# Designing a nanobody against ribosomal protein S16

The target is 30S ribosomal protein S16 from Fokinia.

Target sequence: MSLKIRLARTRGKPFRIVAADVRAPRDGKFKYNLGYYNPVLNCEPSDKFKIDLEKAEFLISQGAQVSKRVAKLMSLCTEKNIIKR

Starting nanobody, numbered sequentially along the chain: QVQLVESGGGSVQAGGSLRLSCAASGSPISTYINAWFRQAPGKGREGVAVIIGVAFSFDAVKGRFTISQDNAKNTLYLQMNSLKPEDTAMYYCAAESFSPDGFSFNNPNYYNYWGQGTQVTVSS

Co-folded model of the target and the binder:
């Protein structure tokens, strides 16, 4: 199974960061919710998102692809952006 | 655009440690997705670890190998601990820009920039 970590929009809400089958429609089902990204917040870009980095790392180690937008968020990631379990 | 040169390979006993270096030139490595791959004889290139703001190690070496980078020195590192004979391989550093959509970090076909490789040999 090939997964892709990407953004998913929910009606009138911030983006979710999700893992979904690479063949799934953009607005279709997803397998994991990894966090959120709210681009409309009036704050520093690095304060606009949270990500479950441990789960993302696991999926990436299993061959998951990462969309351009999520890869950019990961490049900005610091301790404050990490969802702790 | 970026040129990569590995160093630090060599022979070591099982259980030992090595630190590989990848000196980059031509472009700042901070603008790339940076990774280490390895290739054992008769096998394809296997992803070892990747760094894109944060570091990830792939399953075969998780907990033993750590990727890091020093942007001021424009150098990528791989710290290799608890080495096993099955870690014997040619180790390559690789880089690719943040531009590709649907990028698979452990697939060597997504990386366009490669070093020449440095040999690591682990004896029992």
């Amino acid at each position: 199974m090939s997964l892709k970590i990407r953004l998913a929009r929910t009606r009138g809400k911030p983006f979710r960061i999700v893992a979904a089958d690479v063949r799934a429609p953009r607005d279709g089902k997803f397998k994991y919710n990894l966090g959120y990204y709210n681009p409309v917040l009036n704050c520093e870009p690095s304060d606009k998102f949270k990500i479950d980095l441990e789960k993302a790392e696991f999926l990436i180690s299993q061959g998951a692809q990462v969309s351009k937008r999520v890869a950019k968020l990961m490049s900005l990631c610091t301790e404050k952006n990490i969802i702790k379990r | 655009q970026v040129q990569l040169v590995e160093s630090g390979g060599g022979s070591v006993q099982a259980g030992g440690s090595l630190r590989l270096s990848c000196a980059a030139s031509g472009s700042p490595i901070s603008t790339y997705i940076n990774a280490w791959f390895r290739q054992a004889p008769g096998k394809g290139r296997e992803g070892v670890a990747v760094i894109i703001g944060v570091a990830f190690s792939f399953d075969a070496v998780k907990g033993r190998f750590t990727i890091s980078q020093d942007n001021a020195k424009n150098t990528l590192y791989l710290q290799m601990n608890s080495l096993k004979p099955e870690d014997t391989a040619m180790y390559y550093c690789a880089a690719e820009s943040f531009s590709p959509d649907g990028f698979s970090f452990n697939n060597p076909n997504y990386y366009n920039y490669w070093g020449q490789g440095t040999q690591v040999t682990v004896s029992s």

Every structure and outcome here reflects a computer model's view of the interface, and none is a laboratory measurement.

## 1. F58N

Binder F58, in CDR2, rests against target I60 and S61. The replacement F58N is predicted to weaken binding. The model no longer places the binder reliably, perhaps because a small polar amide cannot cover I60 as the ring does. The starting sequence remains the working design.

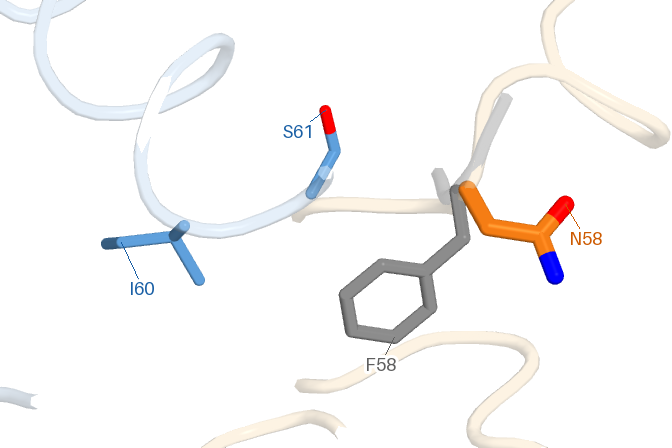
F58N beside target I60 and S61, with the old side chain gray, the new one orange and target residues blue. Throughout, dashed lines are the polar contacts of just the one model drawn; some don't hold up in repeat predictions, and the text doesn't count them.

## 2. G102R

Binder G102, in CDR3, only grazes target K4, Q65, V66 and S67. When G102R is introduced, the modelled complex is tighter. Arginine hydrogen-bonds to target Q65, binder D101 gains a backbone hydrogen bond with target K68, and binder F103 settles against K68 and A71. These gains probably outweigh the positive charge now near target K4. G102R joins the working design.

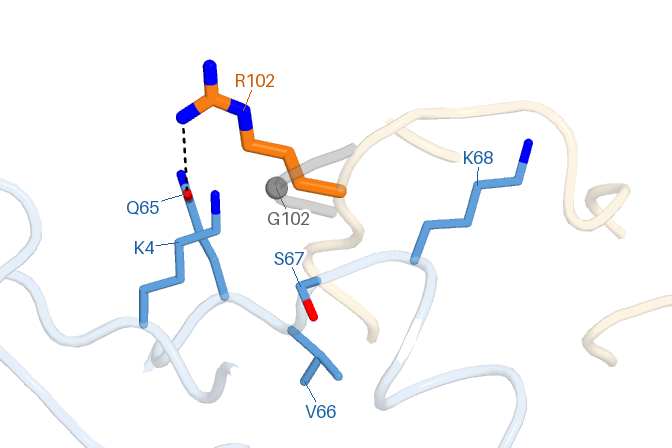
G102R with target K4 and Q65 through K68.

## 3. F103M

Binder F103 leans on target K68 and A71 and shares a backbone hydrogen bond with V66. With F103M, the predicted association improves. The backbone bond survives while the ring's contacts go, and binder R102 and F105 now pack against target Q65 and M74, respectively. A flexible side chain may let its neighbors seat better. F103M is carried forward.

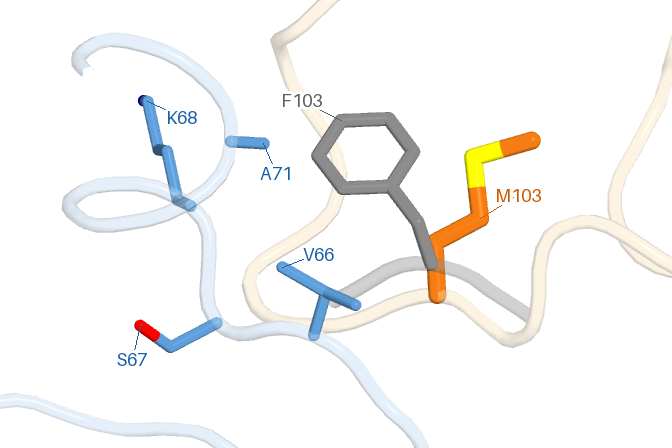
F103M with target V66, S67, K68 and A71.

## 4. M103I

Binder M103 holds target V66 through its backbone. In the model, M103I seems to hurt binding. That bond persists and binder R102 gains contact with target K4, so the contacts do not explain the loss. Isoleucine's branching near the backbone may suit the loop less well. Methionine stays.

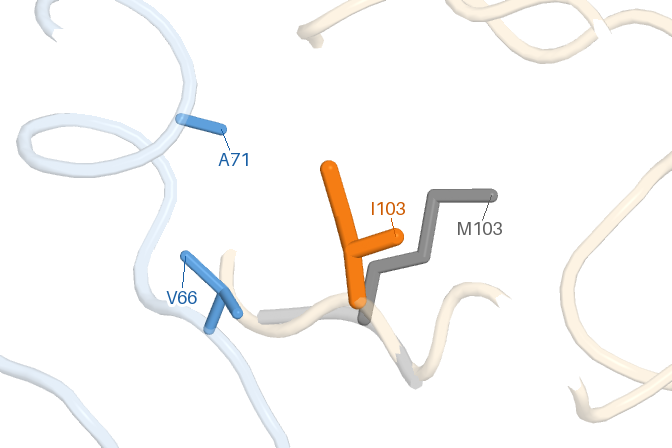
M103I near target V66 and A71.

## 5. F98Y

Binder F98, in CDR3, lies against A71, K72 and S75 on a target helix. F98Y is predicted to weaken binding greatly. Tyrosine finds no stable contact, and binder N106 loses its hydrogen bond to the backbone of target S61. The added hydroxyl may not fit here, so phenylalanine is kept.

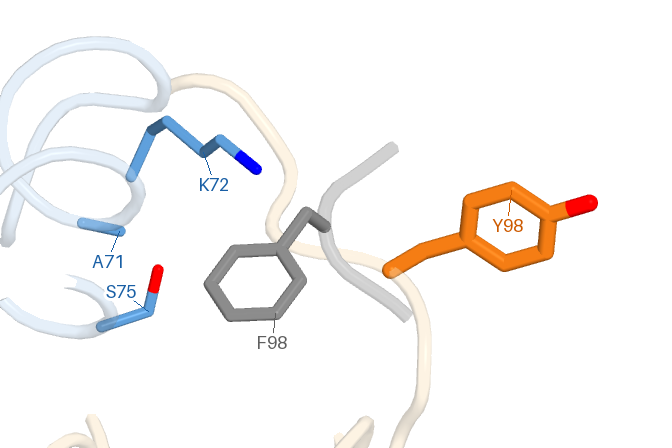
F98Y beside target A71, K72 and S75.

## 6. F56T and F58S

In CDR2, binder F56 contacts target L53, E57, I60 and M74, while binder F58 touches S61. When F56T and F58S are introduced together, the computed complex is far weaker. No dependable binding arrangement emerges. Removing two rings probably uncovers a largely hydrophobic patch, though the blame cannot be divided. Neither replacement is kept.

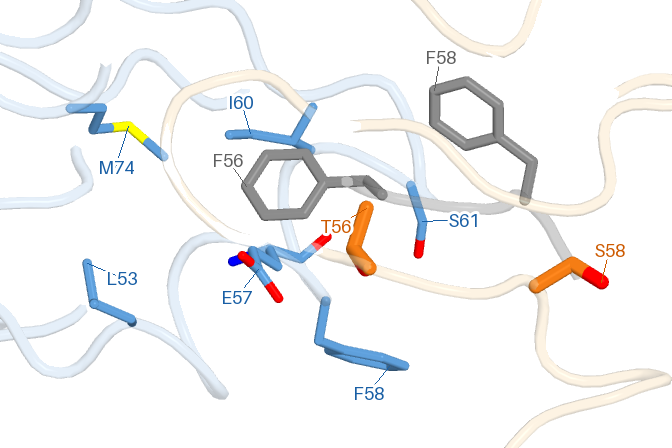
F56T and F58S with target L53, E57, F58, I60, S61 and M74.

## 7. S57Y

Binder S57 makes only glancing contact with target E57. With S57Y, the predicted association holds about steady. The backbone of Y57 hydrogen-bonds to target E57, while binder F98 loses contact with target K72. The two changes may offset each other, and serine stays.

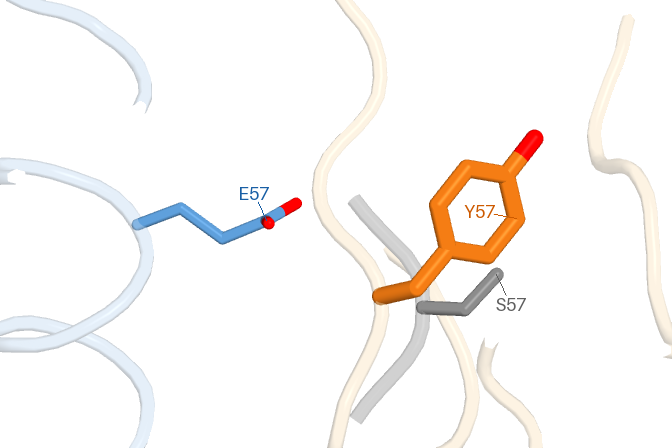
S57Y near target E57.

## 8. P100S

Binder P100, in CDR3, just brushes target K68. P100S seems to hurt modelled binding badly. Serine is equally peripheral, but binder D101 gives up its backbone bond with K68 for a salt bridge and hydrogen bond to target K4 and contact with S67. Binder R102 also moves off K4. The loop appears to shift into a less favorable position despite the new contacts. Proline is retained.

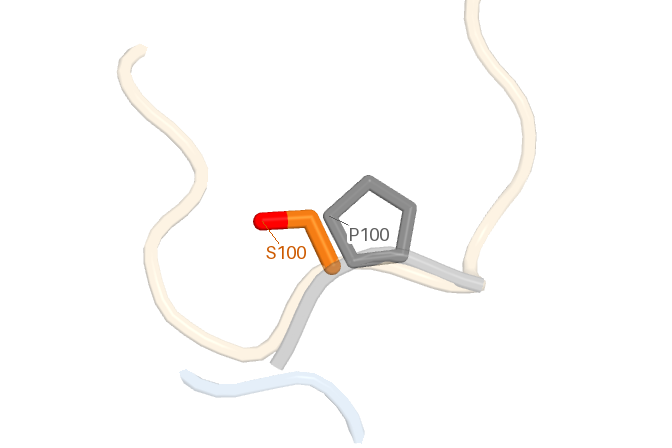
P100S, with no target residue close enough to be drawn.

## 9. F56Y

Binder F56 sits among target L53, E57, I60 and M74. F56Y is predicted to weaken binding sharply. The binder's placement becomes uncertain, plausibly because a hydroxyl is costly to bury among mostly nonpolar side chains. The working design keeps F56.

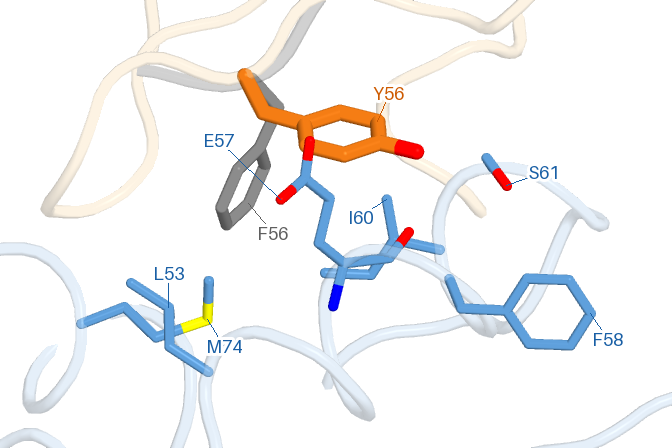
F56Y laid onto the earlier design's pose, with target L53, E57, F58, I60, S61 and M74.

## 10. S99Q

Binder S99 lies at the fringe of target K68. When S99Q is introduced, the modelled complex is essentially no different. Glutamine also only skims K68, suggesting that its extra length finds nothing useful. Serine stays.

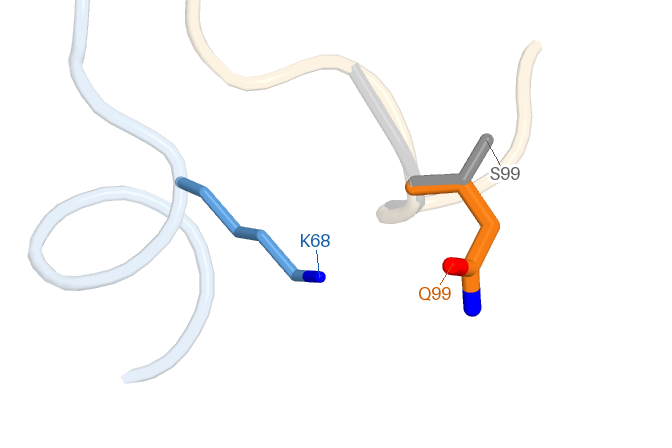
S99Q near target K68.

## 11. G53H

Binder G53, in CDR2, lightly touches target M74, S75 and C77. With G53H, the predicted association deteriorates severely. The model finds no convincing placement, probably because there is too little room for a ring. Glycine is kept.

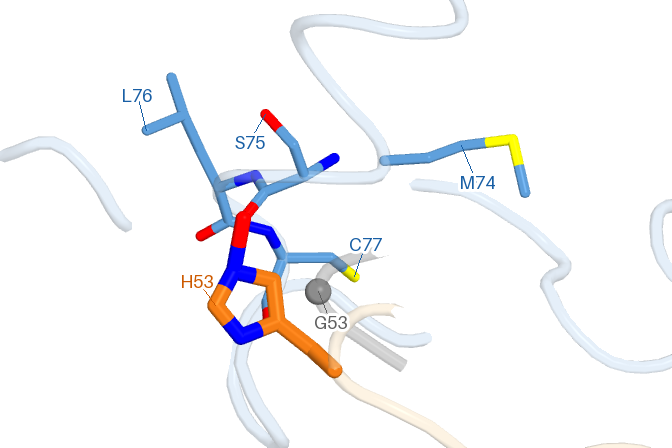
G53H beside target M74 through C77.

## 12. G53L and F98Y

Binder G53 borders target M74, S75 and C77, and binder F98 covers A71, K72 and S75. Together, G53L and F98Y seem to hurt computed binding greatly. The complex has no reliable arrangement. Leucine may crowd the site, but F98Y is already damaging alone, so this candidate says little about G53L. Both are dropped.

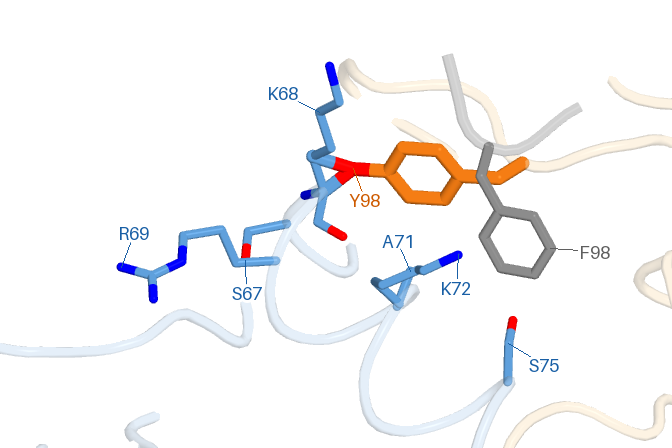
The F98Y replacement of this pair, with target S67, K68, R69, A71, K72 and S75.

## 13. V54G

Binder V54, in CDR2, nestles against target L53 and C77. V54G is predicted to weaken binding substantially. The model cannot settle on a placement. Glycine removes a hydrophobic contact and may also loosen the loop carrying binder F56. Valine stays.

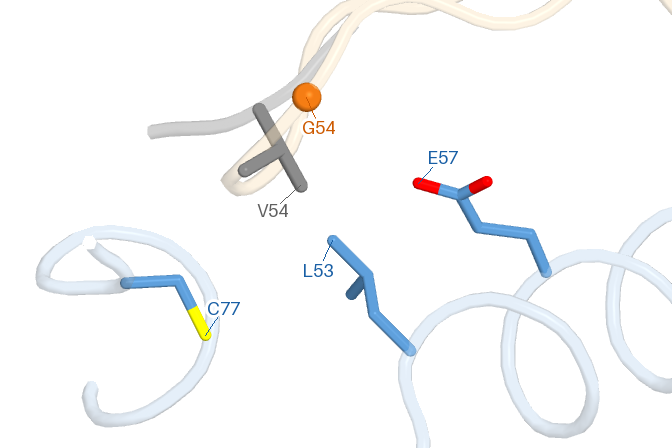
V54G with target L53, E57 and C77.

## 14. Y110K

Binder Y110, in CDR3, hydrogen-bonds to target Q65. When Y110K is introduced, the modelled complex is much weaker. Its geometry becomes uncertain. Flexible lysine probably cannot reproduce the bond or the ring's support, and it adds positive charge against a basic target. Tyrosine is retained.

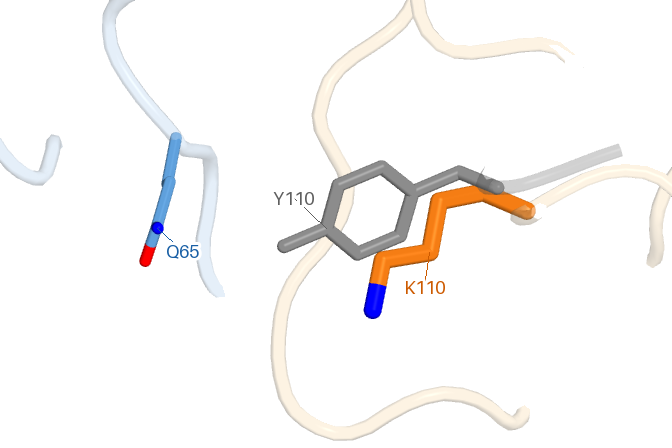
Y110K near target Q65.

## 15. F98L

Binder F98 spans target A71, K72 and S75. With F98L, the predicted association deteriorates. Leucine keeps A71 and K72 but misses S75. Taken with the tyrosine result, this suggests a preference for a broad, wholly nonpolar side chain. F98 stays.

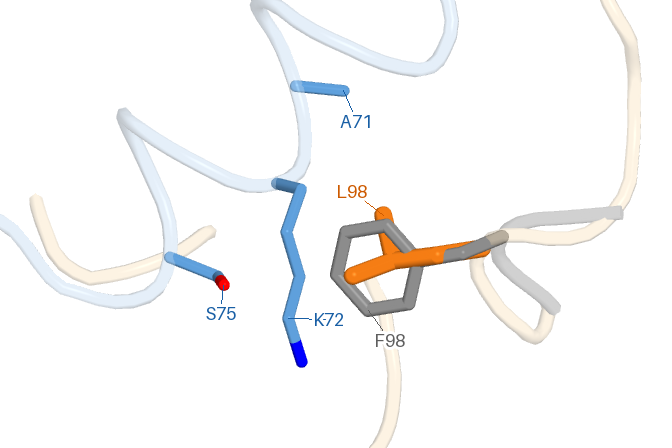
F98L against target A71, K72 and S75.

## 16. P100Y and R102Y

Binder P100 grazes target K68, while binder R102 packs against and hydrogen-bonds to Q65, with its charge near K4. The pair P100Y and R102Y seems to help modelled binding. Y100 still only brushes K68, but Y102 lies across target K4, R6, Q65 and S67 and hydrogen-bonds to R26. Binder F98 loses target S75, and binder N106 loses its bond to the backbone of target S61.

A neutral ring plausibly suits this basic surface better than arginine, although neither replacement is tested alone. Both enter the working design.

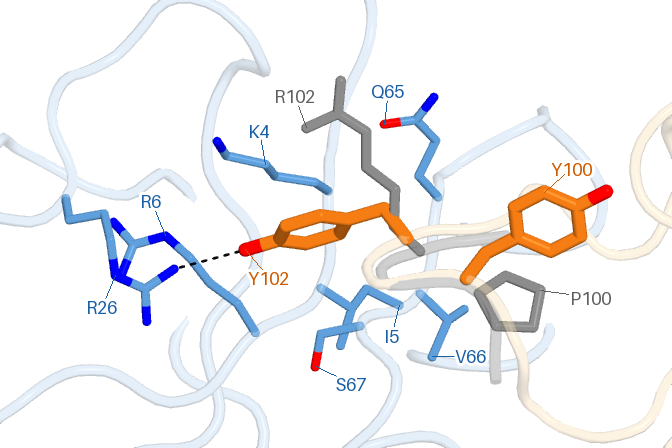
R102Y and P100Y with target K4, I5, R6, R26, Q65, V66 and S67.

## 17. G53S

Binder G53 now skims target M74 and S75. G53S is predicted to leave binding about unchanged. Serine contacts S75 and hydrogen-bonds to the backbone of target C77. However, the salt bridge from binder K62 to target E57 disappears, as does the bond from binder Y102 to target R26. A small side chain seems to fit without net benefit, so glycine stays.

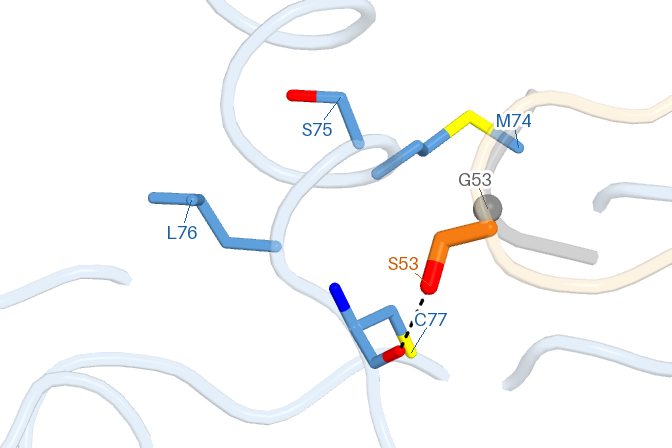
G53S beside target M74 through C77.

## 18. F56Y and F105Y

Binder F56 contacts target L53, E57, I60 and M74, and binder F105, in CDR3, contacts I60, V66 and M74. When F56Y and F105Y are introduced, the computed complex is weaker. Y56 keeps E57 and hydrogen-bonds to target S61 but leaves L53, I60 and M74, while Y105 also loses M74. Binder K62 and Y110 lose their links to target E57 and Q65, respectively.

The hydroxyls may pull the rings off the hydrophobic patch, though the effect of F105Y is not isolated. Neither replacement is kept.

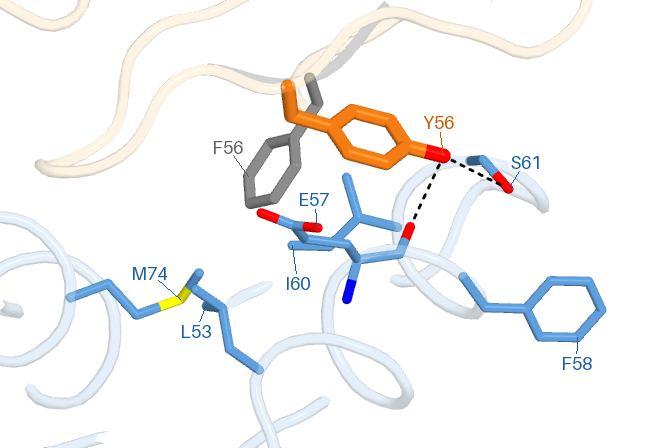
The F56Y replacement of this pair, with target L53, E57, F58, I60, S61 and M74.

## What the target wants

The best design is candidate 16, which differs from the start by P100Y, G102Y and F103M. It is predicted to bind far better than the start, with a confidently modelled interface.

Final sequence: QVQLVESGGGSVQAGGSLRLSCAASGSPISTYINAWFRQAPGKGREGVAVIIGVAFSFDAVKGRFTISQDNAKNTLYLQMNSLKPEDTAMYYCAAESFSYDYMSFNNPNYYNYWGQGTQVTVSS

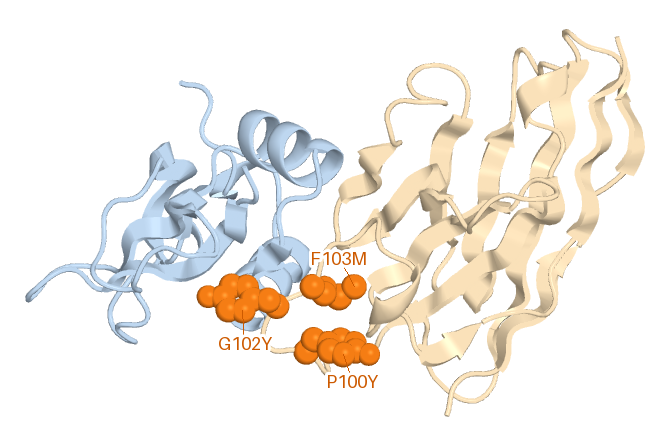
The final complex, with the target pale blue, the binder pale orange and side chains that differ from the start as orange spheres.

The predictions favor nonpolar cover for target L53, I60, V66 and M74, supplied by binder V54, F56 and F105, with binder F58 alongside at target S61. On the helix bearing target A71, binder I52 makes contact and phenylalanine is the best residue tried at binder position 98.

In CDR3, they favor backbone hydrogen bonds from binder D101 and M103 to target K68 and V66, with flexible methionine at 103. Tyrosine at binder 102, tested together with Y100, suits the basic patch of target K4, R6 and R26. Binder Y110 hydrogen-bonds to target Q65, while binder D59 and K62 add polar links to target Q62 and E57.

Binder positions 57 and 99 tolerate the replacements tried, and 53 accepts glycine or serine. The predictions argue against bulk at 53, glycine at 54, tyrosine at 56 or 98, small polar residues in place of the CDR2 rings, serine at 100, isoleucine at 103 and lysine at 110.